Designing a minibinder for a Fulvivirga sigma factor

The target is a sigma-70 family RNA polymerase sigma factor from Fulvivirga, possibly just one domain of it.

Target sequence: MKIDYSLDSENHLQHYLIERSQKGDRKAQGELYHLYVKNMYNICRRMMGNDDDASDVLQDAFVHAFSKLNKLNDKELFPGWLKRIVLNHCIDALRKRKQFEMFENKEVEDEGNENSDWSGYQIKRILKAMDNISVGYRTVLNLYVFEGYDHQEISEILNISTSTSRAQYSKAKEKIRQVLSINVN

Starting binder: MRRRRLDLPLALFRAWLRMPDSDFEAAKRASQSSKPTDSDRSASRFVLLFRSLFNGFYWYKNYKI

Folding the sequences together gives this model.
């Protein structure tokens, strides 16, 4: 799924909703929320690793976004601006869980045997593995692959070295390859 | 045919996992380019399609209106 954001009458409606939301129109805020909540929830869910934390962060992020919306000068920037607020809330929440502060290799043993057979069962195992790899690996994976940041940007966002960001990404991929029994050529 | 795009999300995921890190990094840069070459367009499409498939997996399972 993608944000349908190219151009046309939808951009005019979105800009109108942003303007009304800046003036405190709660109905406009609700409509703007509904336009973005699906995409922002998916970001939160990938980052937080469980539904309860994702829902809490999502709610907090939208409250923060609407309280700061009057500082947004260019309405074309709203989707990226909102996404950054959401990501910042996720990262802050992860830091409070202490697990984020430790980028150590904590081994969580996977007791199952794996095969190379591709099935719906394998997709579920992949999603479970993404939820269960370490917070540091999952965070770098999400920022690099899904949110499009490079390792320099991730180093600044997470306050880690670029070499750590690269290592965390490579280890995240290796963990997932092991679940799928895929070898690198 | 029962093997047409049956496993498209899985095929893209396998492609990403098999791709060298440097190739995926180059594909990401291509997806951000304002003046892509023809080969850059193919790499860019891979990244965008891969992301769009995984951006939708969680929503309907957990959202209540």

All structures and changes in binding described here are predicted, not measured.

Round 1. How do the binder replacements L10->W, D21->V and K28->M alter recognition of the target? Result: Predicted recognition worsens. W10 reaches further across the target, including I126 and L180, but V21 gives up a hydrogen bond to target S170 and a salt bridge with K173. M28 loses hydrogen bonds to the target backbone, and the binder repositions. The lost polar contacts may outweigh the added packing.

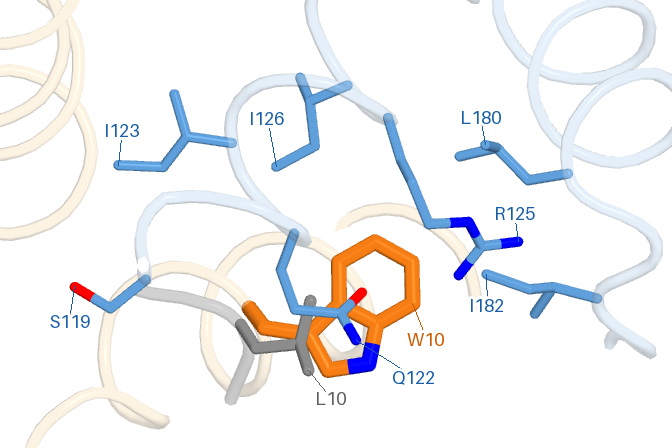
L10->W near target Q122, I126 and L180, with the old side chain gray, the new one orange and target residues blue. The close-ups each come from a single predicted structure, whose polar contacts are dashed; a bond that most other predictions lack is treated as absent in the text.

Round 2. Do W16->F and W59->L reduce affinity? Result: No, predicted affinity stays about the same, so the parent is kept. F16 still lies against target V145, Y169 and K173 but cannot hydrogen-bond to Y169 as tryptophan does. Loop residue L59 only grazes the target. New hydrogen bonds elsewhere may compensate.

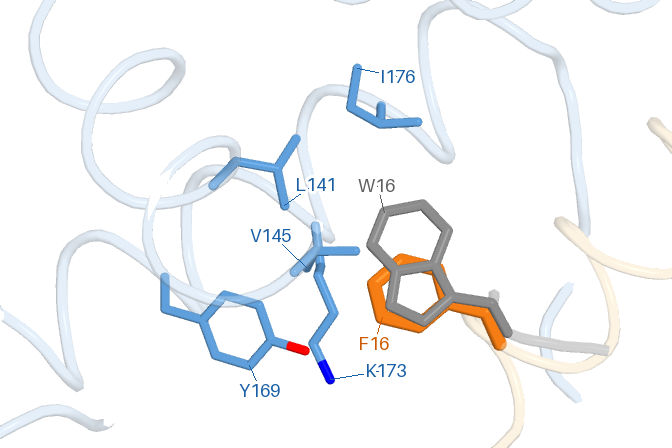
W16->F beside target V145, Y169 and K173.

Round 3. Evaluate the effect of K28->L and N62->Y on affinity. Result: No discernible effect is predicted. L28, in helix 2, stays against target Y144 but loses the hydrogen bonds to the backbone of Y144 and Y149. Y62 keeps touching target Y41 without bonding to D51. These bonds appear dispensable here, and the parent remains.

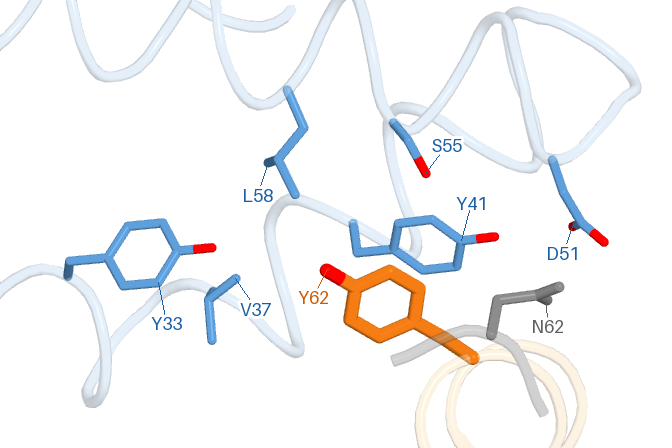
N62->Y near target Y41 and D51.

Round 4. Does the Y63->A variant represent an improvement in binding? Result: No; modelled binding is neither better nor worse. Neither side chain at this loop position holds a lasting contact with the target, which probably explains the tolerance. The replacement is dropped.

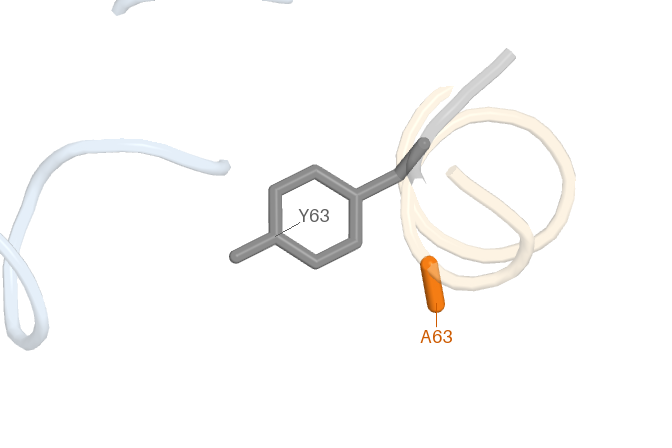
Y63->A, with the old binder overlaid on the new pose and no target residue near enough to draw.

Round 5. Should I expect L17->A and D21->E to boost binding? Result: No, expect little change. A17 loses contact with target I176 but meets I182 and keeps its backbone hydrogen bond to R177. The longer E21 trades target S170 and K173 for a hydrogen bond to H151 and a salt bridge with R166. One polar pairing seems to substitute for another, and the parent stands.

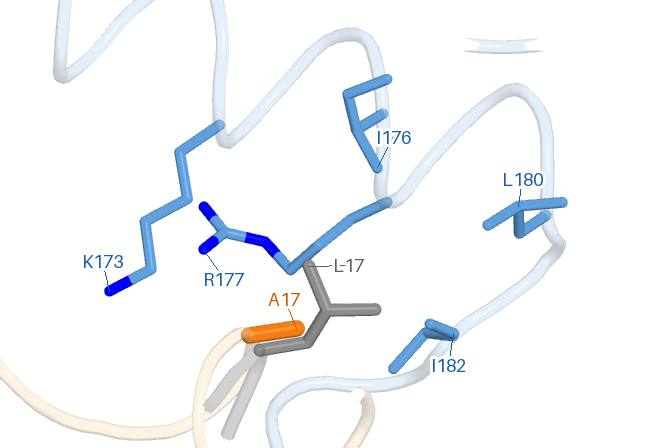
L17->A near target I176, R177 and I182.

Round 6. How do K28->L and G56->S alter recognition? Result: Predicted recognition is essentially unchanged, and neither is kept. L28 again rests on target Y144 without lysine's hydrogen bonds. G56 only brushes target N42 and S56 makes no persistent contact, so little seems to be at stake there.

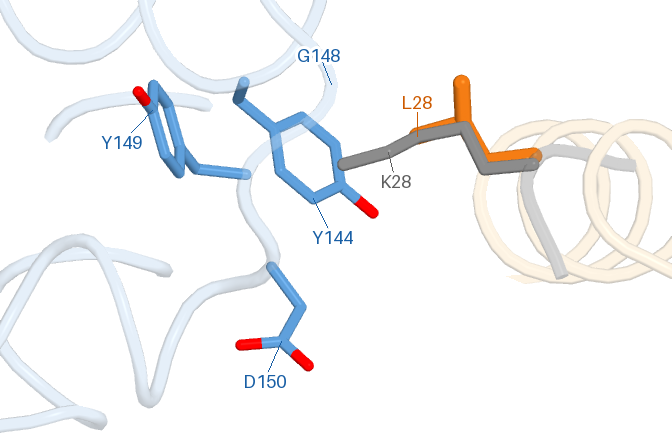
K28->L beside target Y144, G148 and Y149.

Round 7. Does L17->M reduce affinity? Result: No, it raises predicted affinity, and this variant becomes the parent. M17, in helix 1, keeps leucine's contacts with target I176 and R177 and also reaches K173 and I182. The longer, flexible side chain probably fits this largely nonpolar surface more closely.

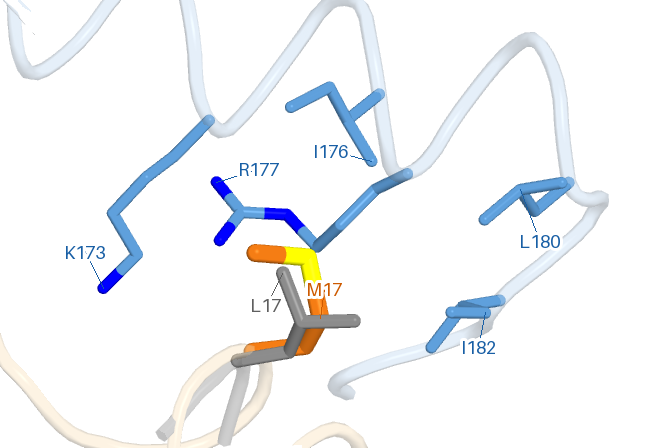
L17->M among target K173, I176, R177 and I182.

Round 8. Evaluate the effect of R51->Q on affinity. Result: The prediction shows no discernible effect, so R51 stays. In helix 3, glutamine gives up arginine's contact with target F146 but preserves the hydrogen bond to the backbone of V145. The positive charge appears unnecessary.

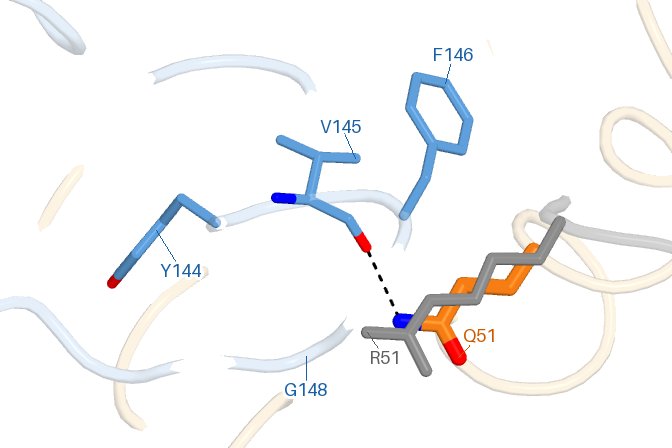
R51->Q near target V145 and F146.

Round 9. Does the R51->Y variant represent an improvement in binding? Result: No, a regression is predicted. Tyrosine does the reverse of glutamine, retaining contact with target F146 while losing the bond to V145. Together, the variants suggest that the hydrogen bond matters more than the packing in this parent.

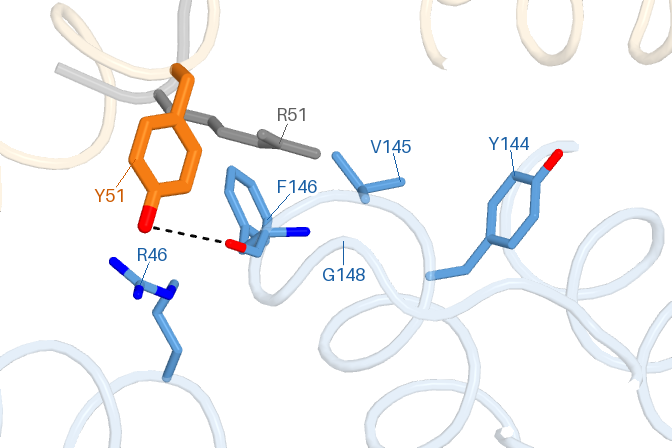
R51->Y near target V145 and F146.

Round 10. Should I expect F24->L, K28->R and K61->Q to boost binding? Result: No, expect a steep decline. In the parent, F24 lies against target Y144 and V145, K28 bonds to the adjacent target backbone, and K61 sits near the like-charged target R45. The variant cannot be placed reliably on the target, so contacts cannot explain the loss or single out a culprit.

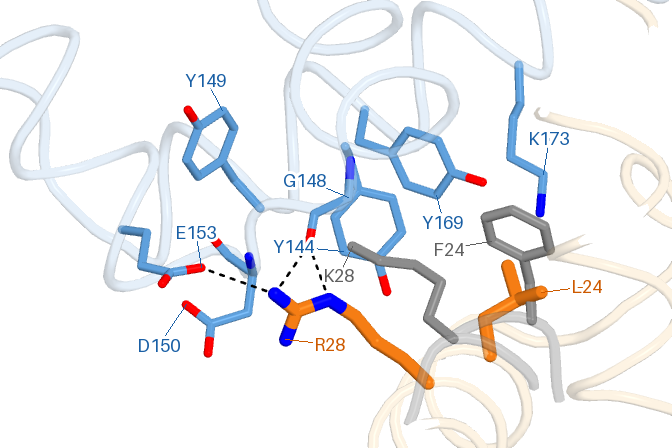
K28->R and F24->L near target Y144, G148 and Y149.

Round 11. How do R14->V and N55->E alter recognition? Result: Predicted recognition worsens. V14 loses only glancing contacts with target W118 and Q122. E55 keeps a backbone hydrogen bond to target N42 but loses asparagine's fit against it and the bond to R46. Despite its opposite charge, glutamate forms no salt bridge with R46. Position 55 is the likelier cause, though it is not isolated.

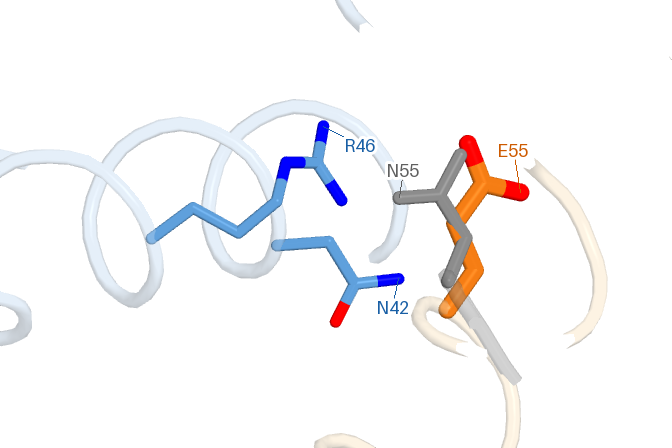
N55->E beside target N42 and R46.

Round 12. Does F13->A reduce affinity? Result: Yes, predicted affinity falls sharply. F13, in helix 1, nestles among target I126, M130, I176, L180 and I182, whereas alanine scarcely reaches that patch. The binder moves, and its W16 and M19 lose backbone hydrogen bonds to target K173. The ring appears to be a hydrophobic anchor.

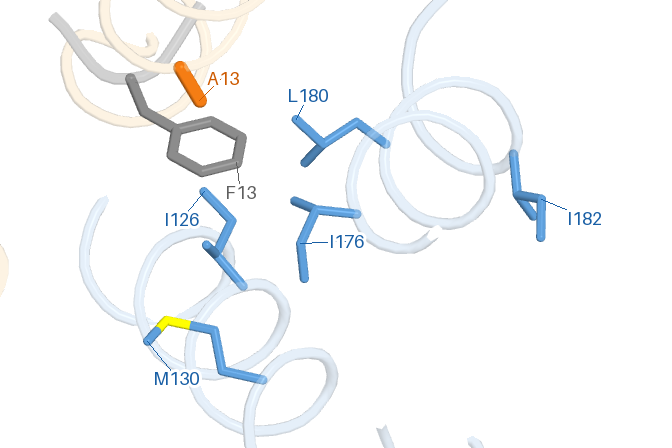
F13->A facing target I126, M130, I176 and L180.

Round 13. Evaluate the effect of R51->F, F54->Y and K61->R on affinity. Result: Predicted affinity decreases. F51 loses the hydrogen bond to target V145, echoing round 9. Y54 keeps target F146 but loses I123 and I126, perhaps because a hydroxyl suits those nonpolar residues poorly. R61 has no regular partner. Their separate contributions are unknown.

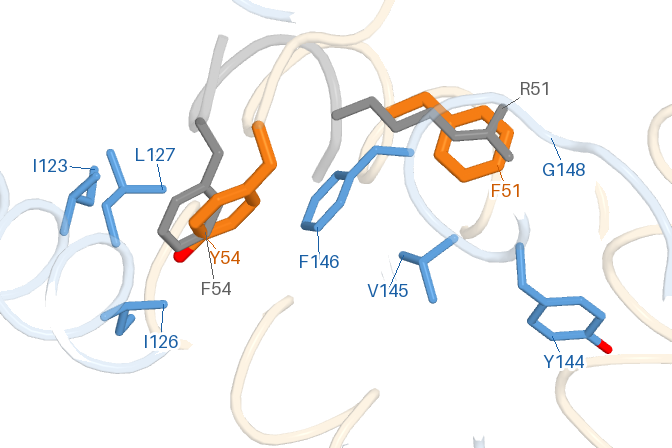
F54->Y and R51->F near target I123, I126, V145 and F146.

Round 14. Does the variant with L6->Y and F54->W represent an improvement in binding? Result: Yes, an improvement is predicted, and both enter the parent. Y6 extends leucine's contact with target S119 to G120 and I123. W54 keeps target I123, I126 and F146 and adds L127. The larger rings plausibly cover more nonpolar surface, though neither can be credited alone.

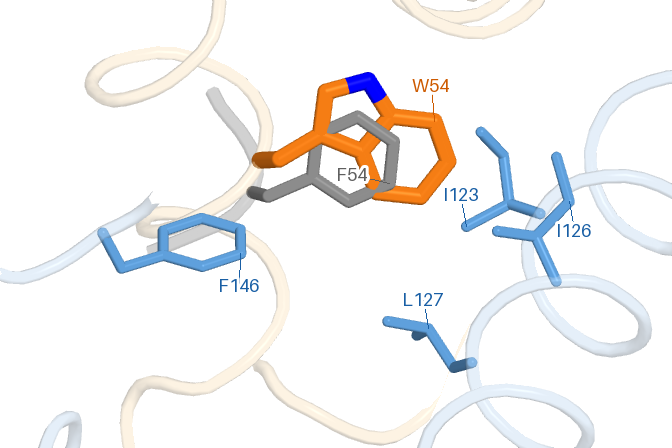
F54->W among target I123, I126, L127 and F146.

Round 15. Should I expect K64->P to boost binding? Result: No, expect about the same binding. Neither lysine nor proline at this position in the binder's tail settles against the target, and the parent is retained.

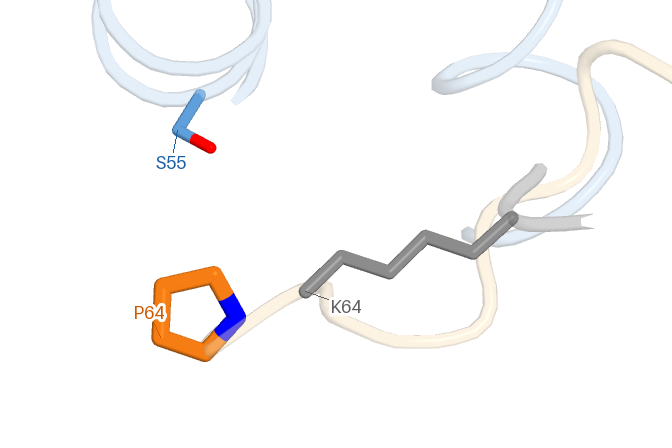
K64->P near target S55, with the old binder overlaid on the new pose.

Round 16. How do M17->L, F57->G and K64->P alter recognition? Result: Predicted recognition improves, and all three are kept. L17 touches less of the target than methionine does. G57 gives up target I123 and L127 but gains a backbone hydrogen bond to N42. The binder shifts, and P64 now rests against target V37, Y41 and L58. Glycine's flexibility may let the tail settle differently. Since proline alone changes little in round 15, the gain apparently needs at least one of the other replacements.

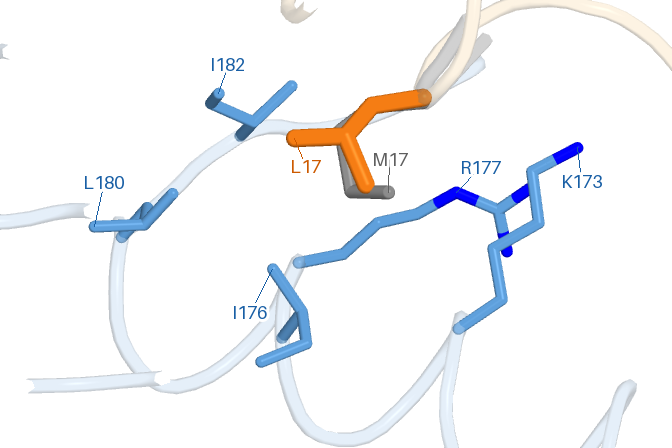
M17->L near target K173, I176 and R177.

The best design overall comes from round 16 and is predicted to bind far better than the start, with a confidently modelled interface. It carries L6->Y, F54->W, F57->G and K64->P, with position 17 back to leucine.

Final binder: MRRRRYDLPLALFRAWLRMPDSDFEAAKRASQSSKPTDSDRSASRFVLLFRSLWNGGYWYKNYPI

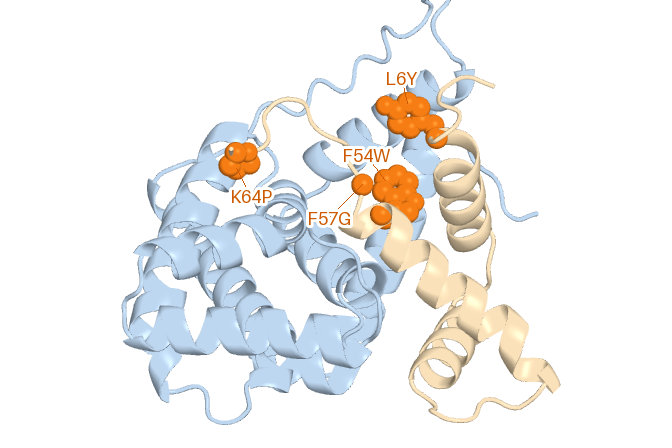
The final complex, with the target pale blue, the binder pale orange and side chains that differ from the start as orange spheres.

For this target, the predictions favor large hydrophobic side chains on the patch around its I123, I126, F146 and I176. Binder F13 is the clearest anchor, and Y6 with W54 extends the coverage. Binder W16 and F24 keep their rings against target V145, with phenylalanine at 16 tolerated in combination. Leucine and methionine both serve at 17.

Around this core, the predictions favor an acidic binder residue at 21 facing target K173 or R166, asparagine at 55 beside target N42 and R46, and arginine or glutamine at 51, although R51 no longer bonds to target V145 in the final model. In the tail, G57 and P64 are favored as part of their combination. Avoid shrinking F13 or placing an aromatic ring at 51, and be wary of changing 24, 28 and 61 together.